# Minibinder variants against a DUF4240 domain-containing protein

The target was a DUF4240 domain-containing protein from Eisenbacteria bacterium.

Target sequence: MSPADEKFWDAVDRIRAAEPRYRRECYGFVMAALGWTVQALPAERLADPAHRHLTGGELLQGVVALARREFGLMAPTVFREWGLVQGSDLGAVVFQLVAAGQLSARPEDRPEDFEGGPGLLAALSEGLDLGVPRRPKPRPSGDPDPPGTEA

Starting binder sequence: MDEEVEKALKEFAERHEDSLRRLAKKYFGYEMVERILRNEIKRNKGNPTAKKAYKFMLEELRELRKQ

The predicted pose of the binder on its target:
């Protein structure tokens, strides 16, 4: 383990000693999602260090995308096990890491930035399809499906 | 449960092989992933489709553990 890794996990252990709400592994996942999301930014943003800072919404979307890629159907389950149920939980983890010197925040970054849109577990579940053939419903032949009946 | 639905769920669970391997080897260990899946089966007792999907994922995890 590198000295930087030791410093990070020592900080996480101090955070969790004071507030043991979130499982240790989720802090590493959030950092991985941050790096993964930054690397996926358009080349124009990557070329300019001043524009590589993610908004809270961008980080949340990156966390969701990486979780779905890494865990598939299990993504909401893993996050529930980690204690990450609401976007505000992700915000809390991020700002805990900022307070511990492991992340930087801009003055305009607010915990509320993680609370817009659907809840975290809902976002993790979006587009997860079990691939199950839909059972036929009693319907008149030839009618189109009603709009807005998807999950 | 419809046999076509059951087959689709089994194939879906098989497509989670890499995810289950990552969970078991990188994040939680096999014992904890098994416990998580058992808990999801209990949580989904009112949703037979989801319950069966997690049951097939548990079977997949057990096969991975033998390797």
């Amino acid at each position: 383990m590198s000295p930087a890794d030791e410093k990070f996990w020592d900080a996480v252990d101090r955070i969790r000693a004071a507030e043991p709400r979130y499982r240790r592994e989720c802090y590493g996942f959030v950092m991985a999602a941050l790096g993964w999301t930054v690397q996926a930014l358009p080349a124009e943003r990557l070329a300019d260090p001043a524009h590589r800072h993610l908004t809270g919404g961008e980080l949340l979307q990156g966390v969701v995308a990486l979780a779905r890629r890494e865990f598939g159907l299990m993504a909401p389950t893993v996050f529930r096990e980690w204690g990450l149920v609401q976007g505000s939980d992700l915000g809390a983890v991020v700002f805990q890491l900022v307070a511990a010197g492991q992340l930087s925040a801009r003055p305009e970054d607010r915990p509320e930035d993680f609370e817009g849109g659907p809840g975290l577990l809902a976002a993790l579940s979006e587009g997860l399809d079990l691939g199950v053939p839909r059972r036929p419903k009693p319907r008149p032949s030839g009618d189109p499906d009603p709009p807005g009946t998807e999950a | 449960m419809d046999e076509e639905v059951e087959k689709a769920l089994k194939e879906f669970a098989e497509r989670h092989e890499d995810s289950l391997r990552r969970l078991a080897k990188k994040y939680f260990g096999y014992e904890m992933v098994e416990r998580i899946l058992r808990n999801e089966i209990k949580r989904n007792k009112g949703n037979p489709t989801a319950k069966k999907a997690y049951k097939f994922m548990l079977e997949e995890l057990r096969e991975l553990r033998k390797q």

Every structure and binding outcome here was computed, and none was measured.

## The faces of helices 1 and 2

The first variant combined p.Phe12Tyr and p.Glu40Leu. In binder helix 1, Phe12 had rested against target Leu73, Asp129 and Leu130; in helix 2, Glu40 had hydrogen-bonded to target Thr77 and paired with target Arg80. Together the changes made predicted binding weaker than in the starting design, our baseline. No reliable pose emerged. A hydroxyl among leucines might have been costly, but the two effects could not be separated.

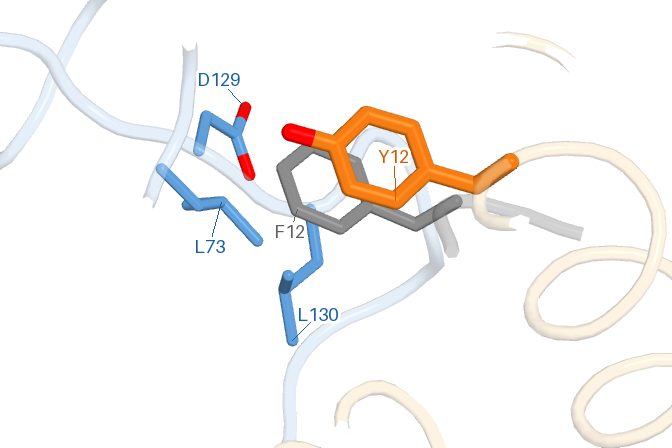
The p.Phe12Tyr site with target Leu73, Asp129 and Leu130, showing the old side chain in gray, the new one in orange and target residues in blue. These views use one predicted model apiece and draw its polar contacts as dashes; a bond that most other predictions lack is treated as absent in the text.

Next came p.Leu23Met with p.Tyr27Arg, both in helix 1. Leu23 had nestled against target Phe71, Met74 and Val78, while Tyr27 had touched target Phe71 and Trp82 and hydrogen-bonded to target Glu70. Per the model, binding moved sharply downward, and the binder could not be placed with confidence. Reshaping one side chain and charging another probably disturbed this largely hydrophobic patch.

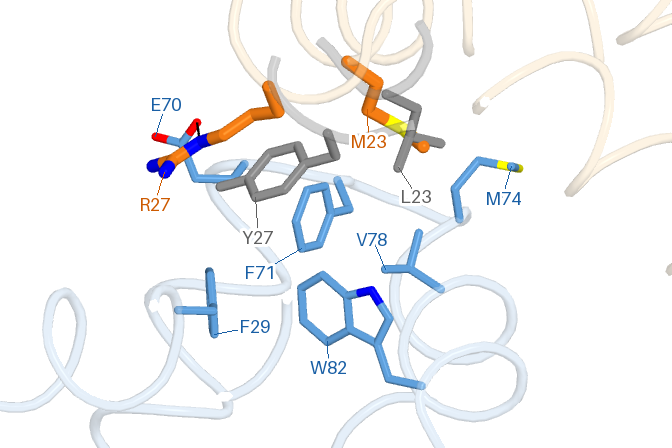
The p.Leu23Met and p.Tyr27Arg changes with target Phe29, Glu70, Phe71, Met74, Val78 and Trp82.

Further along helix 1, p.Phe28Leu replaced a ring that had lain against target Arg23, Val78, Glu81 and Trp82. The model judged this likely a poorer binder than the baseline. Its pose was uncertain, but the change stood alone, suggesting that leucine could not supply the ring's broad packing surface.

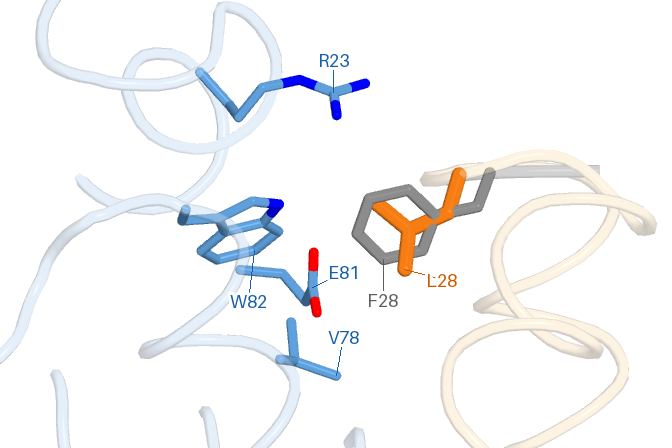
The p.Phe28Leu change with target Arg23, Val78, Glu81 and Trp82.

Another variant joined p.Ala8Leu in helix 1 to p.Leu37Phe and p.Glu40Gln in helix 2. Ala8 had only grazed the target's Leu130–Pro133 loop, Leu37 had touched target Met74, and Glu40 had engaged target Thr77 and Arg80. The modelled interaction lost much of its strength and had no dependable pose. Crowding near target Met74 was conceivable, though no change was isolated.

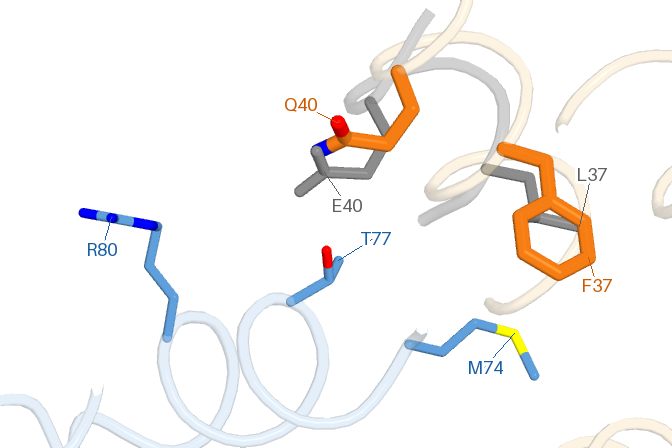
The p.Glu40Gln and p.Leu37Phe changes with target Met74, Thr77 and Arg80.

The pair p.Arg22Lys and p.Leu23Phe altered adjacent helix 1 residues. Arg22 had formed a salt bridge with target Glu70 and hydrogen bonds to the backbone of target Arg69 and Glu70; Leu23 had occupied the hydrophobic patch. The predicted hold on the target became much looser, leaving no trustworthy pose. Lysine preserved the charge, so the bulkier ring was a plausible but unproven cause.

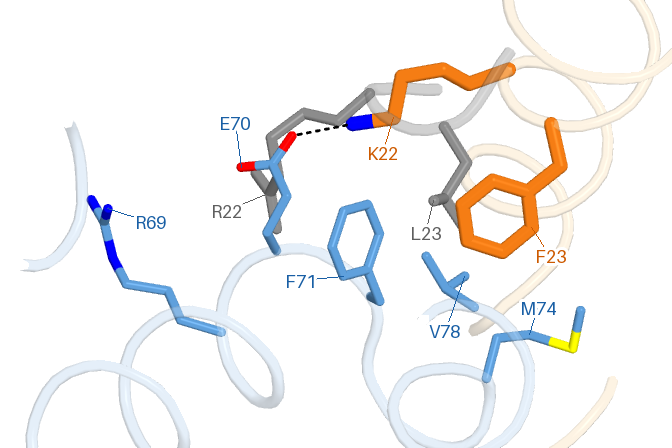
The p.Leu23Phe and p.Arg22Lys changes with target Arg69, Glu70, Phe71, Met74 and Val78.

On its own, p.Leu23Glu replaced the leucine facing target Phe71, Met74 and Val78. Our calculations indicated that it strongly disfavored complex formation. The pose was unresolved, but the likely reason was simple: a carboxylate pays heavily to shed water, and these nonpolar neighbors offered nothing in return.

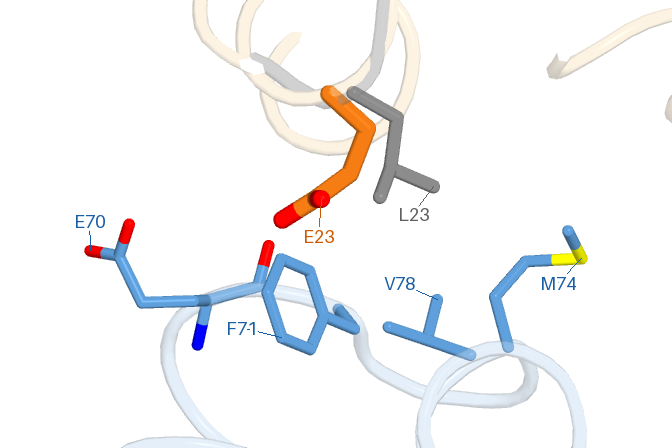
The p.Leu23Glu variant laid onto the earlier design's pose, with target Glu70, Phe71, Met74 and Val78.

The following variant carried p.Ser19Ala and p.Glu40Phe. Ser19, in helix 1, had touched target Phe71 and hydrogen-bonded to the backbone of target Glu70; Glu40 had met target Thr77 and Arg80. These changes made predicted binding far weaker, with no convincing pose. Losing the serine hydroxyl or adding a large ring could each have contributed. The starting design remained the baseline.

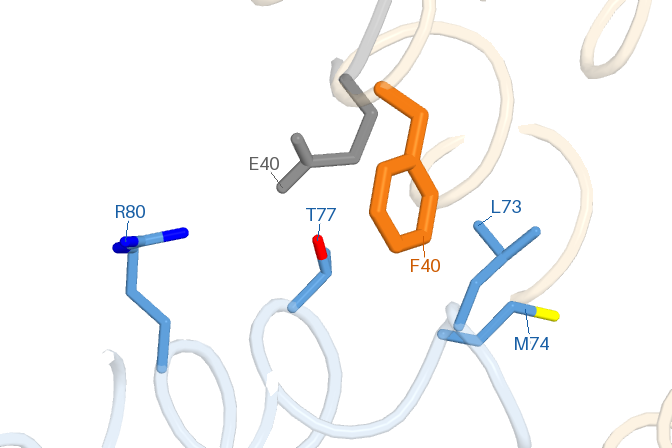
The p.Glu40Phe change with target Leu73, Met74, Thr77 and Arg80.

## The rim around target Glu70 and Val132

The single change p.Arg22Leu removed the arginine that had bonded to target Glu70 and the adjoining backbone. Per the model, binding moved upward, and this became the baseline. Leu22 packed against target Glu70 and Phe71, while Thr49 in binder helix 3 gained contact with target Leu130. Extending the hydrophobic patch was apparently worth more than polar bonds that had to compete with water.

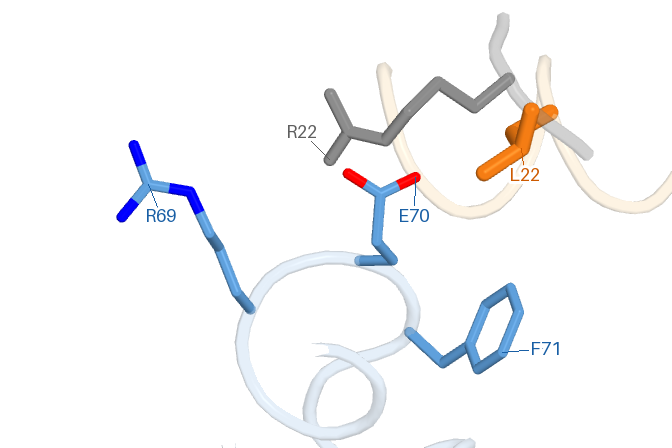
The p.Arg22Leu change with target Arg69, Glu70 and Phe71.

Then p.Leu9Tyr and p.Lys26Asn entered helix 1. In the new baseline, Leu9 had touched target Leu130 and Val132, whereas Lys26 had no persistent partner. The prediction was for a poorer binder. Tyr9 reached only target Val132, and Asn26 remained unengaged. The ring may have fitted the loop less well than leucine, although an indirect effect of Asn26 remained possible.

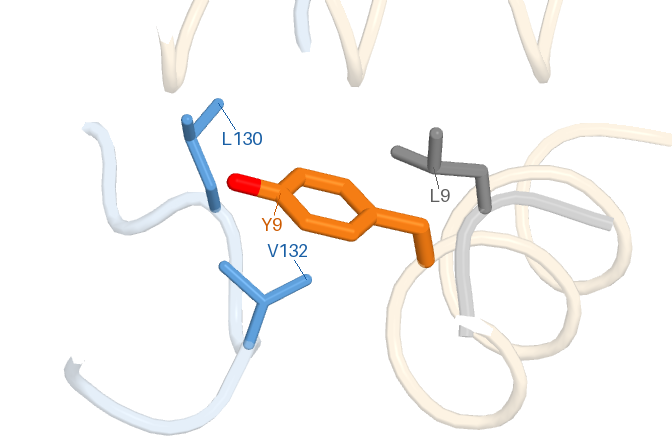
The p.Leu9Tyr change with target Leu130 and Val132.

## Around target Glu81 and the Leu130–Pro133 loop

In helix 2, p.Ile36Arg replaced a residue that had leaned on target Glu81. The modelled interaction lost strength against the baseline. Arg36 touched target Thr77 and formed a salt bridge with target Glu81, but binder Leu22, Phe28 and Glu40 lost packing against target Glu70, Arg23 and Thr77, respectively. The new ion pair seemingly came at the expense of the surrounding fit.

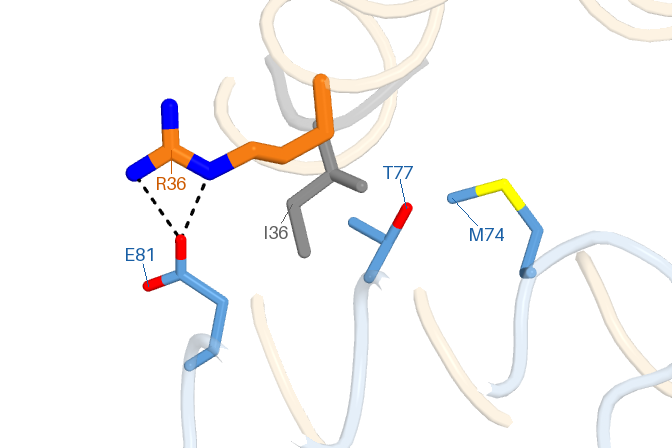
The p.Ile36Arg change with target Met74, Thr77 and Glu81.

The changes p.Met32Lys and p.Thr49His lay in helices 2 and 3. Met32 had merely brushed target Arg23, and Thr49 had touched target Leu130. The predicted hold tightened, and both were carried forward. Lys32 paired with target Glu81 despite the like charge of target Arg23 nearby, and His49 packed against target Val132. Binder Ile36 gained target Met74, while Phe28 lost target Arg23. Either the salt bridge or the new packing could have explained the gain.

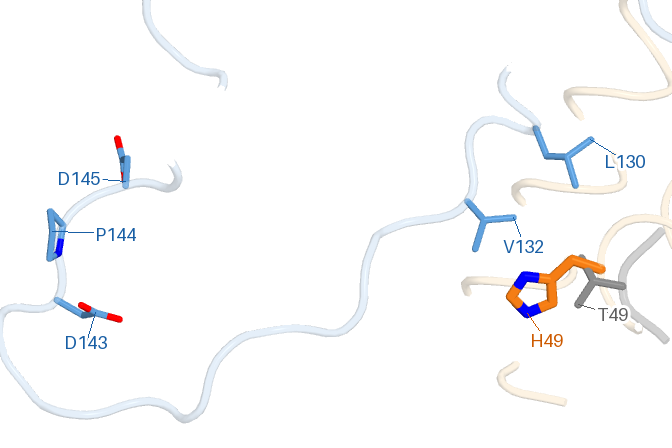
The p.Thr49His change with target Leu130, Val132, Asp143, Pro144 and Asp145.

A further variant combined p.Ala8Arg, p.Ile36Leu and p.Asn47Glu. Ala8 had skimmed the target loop, Ile36 had met target Met74, Thr77 and Glu81, and Asn47, in a binder loop, had no lasting contact. Our calculations indicated that the set favored complex formation, making it the baseline. Arg8 reached target Val132, Leu36 retained only target Thr77 and Glu81, and Glu47 stayed free. Arginine's long aliphatic stem may have helped cover the valine, but the credit could not be divided.

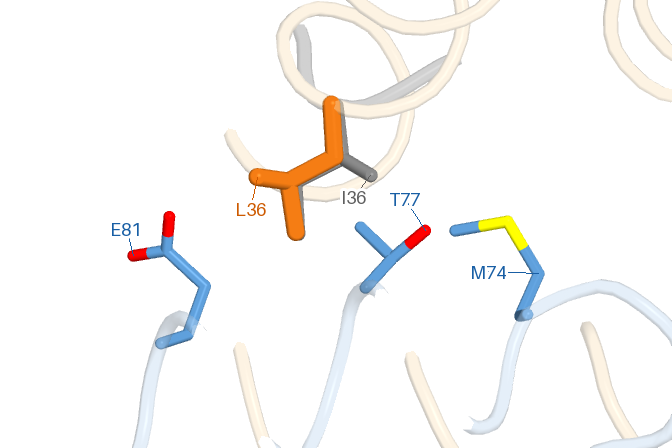
The p.Ile36Leu change with target Met74, Thr77 and Glu81.

## Helix 1 over target Phe71 and Leu73

With p.Phe12Trp came p.His16Leu. Phe12 had packed against target Leu73 and Leu130; His16 had touched target Gly72 and Leu73 and hydrogen-bonded to the latter's backbone. The pair made predicted binding much weaker. The pose shifted: Trp12 lay against target Val132 and Pro133, Leu16 had no stable partner, and binder Val5, Arg8 and His49 all left target Val132. New contacts elsewhere did not compensate. Extra bulk and a missing hydrogen bond may both have unseated the helix.

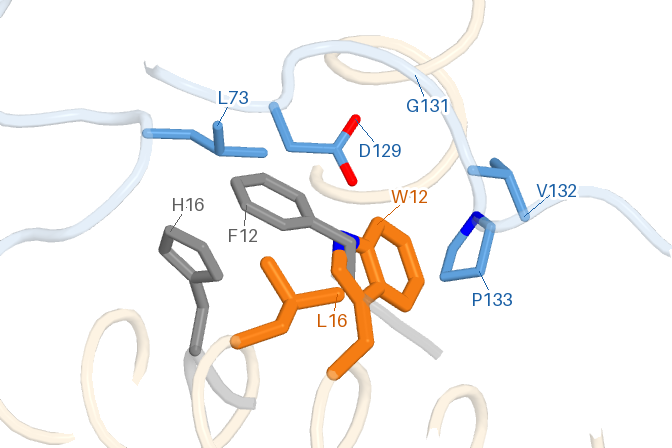
The p.Phe12Trp and p.His16Leu changes, with the old binder laid onto the new pose beside target Leu73, Asp129, Gly131, Val132 and Pro133.

Next, p.Leu22Ile, p.Leu23Glu and p.His49Ala came together. Leu22 had covered target Glu70 and Phe71, Leu23 the hydrophobic patch, and His49 target Val132. Per the model, binding fell steeply. Ile22 lost steady contact, Ala49 scarcely reached the loop, and binder Arg8 left target Val132. Glu23 still lay against target Phe71, Met74 and Val78, so the same neighbors did not mean suitable chemistry. Burying its charge probably hurt, as it seemed to when tried alone.

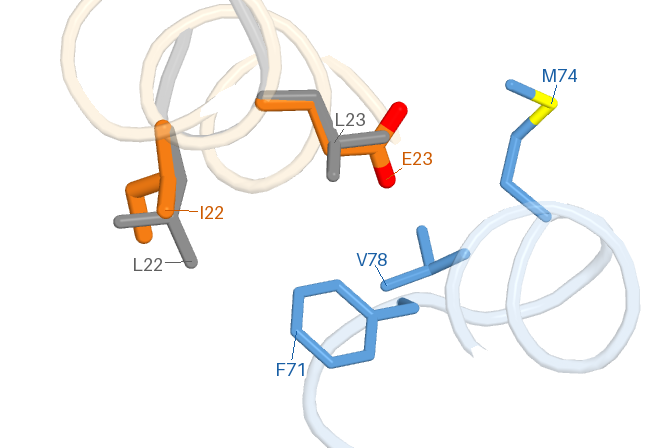
The p.Leu23Glu and p.Leu22Ile changes, with the old binder laid onto the new pose beside target Phe71, Met74 and Val78.

## Helix 2 beside target Arg80

The change p.Arg43Gln removed a positive charge that had sat close to target Arg80. This binder was predicted to be about on par with the baseline, which was retained. Gln43 made no consistent contact. Any repulsion had presumably been mild and screened by water.

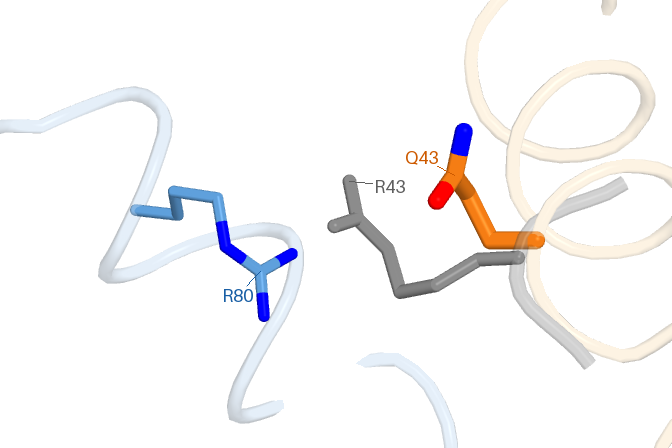
The p.Arg43Gln change with target Arg80.

With p.Glu40Lys, the residue that had bonded to target Thr77 and Arg80 reversed its charge. The modelled interaction kept roughly its strength, and the baseline stood. Lys40 hardly touched target Thr77, binder Arg43 no longer neighbored target Arg80, and binder Tyr54 lost its hydrogen bond to the backbone of target Leu73. Glu40's bonds thus seemed dispensable here, cautioning against blaming their loss for earlier outcomes.

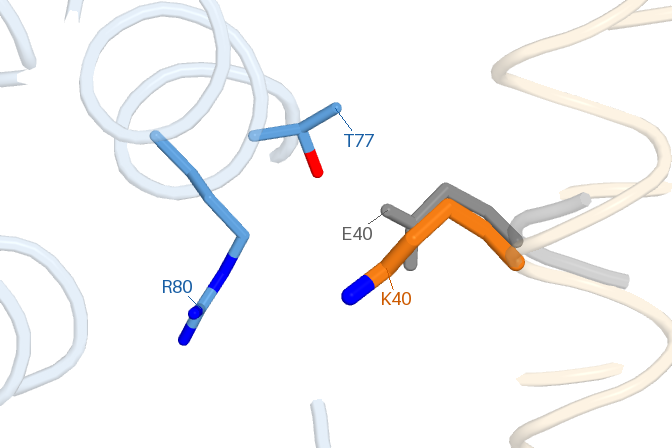
The p.Glu40Lys change with target Thr77 and Arg80.

## The assembled interface

The best design carried p.Ala8Arg, p.Arg22Leu, p.Met32Lys, p.Ile36Leu, p.Asn47Glu and p.Thr49His. It was predicted to bind far better than the start, with a confidently modelled interface.

Final binder sequence: MDEEVEKRLKEFAERHEDSLRLLAKKYFGYEKVERLLRNEIKRNKGEPHAKKAYKFMLEELRELRKQ

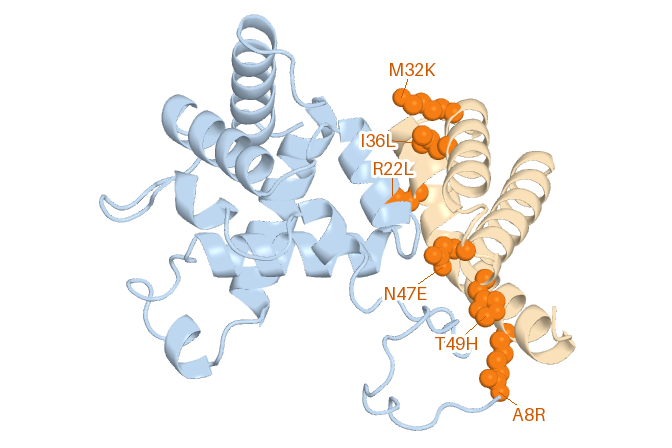
The final complex, with the target in pale blue, the binder in pale orange and side chains that differ from the start as orange spheres.

The predictions favored hydrophobic coverage of target Phe71, Leu73, Met74, Val78 and Trp82. The clearest evidence supported leucine at binder positions 22 and 23 and an aromatic ring at 28. Binder Phe12, Tyr27 and Leu37, and the backbone hydrogen bonds from His16 and Ser19, looked worth keeping, though they were only changed in combination. Binder Tyr54 and Met57, never varied, completed the packing on target Leu73 and Met74.

At the edges, the favored design covered target Val132 with binder Val5, Arg8, Leu9 and His49, and met target Glu81 with binder Lys32 and an aliphatic residue at 36. Binder positions 40 and 43 tolerated the polar replacements tried singly. The calculations argued against a negative charge at binder 23, arginine at 36 and, less conclusively, larger rings at 9, 12, 23 and 37. Overall, they favored close nonpolar packing, with salt bridges only where that packing was largely preserved.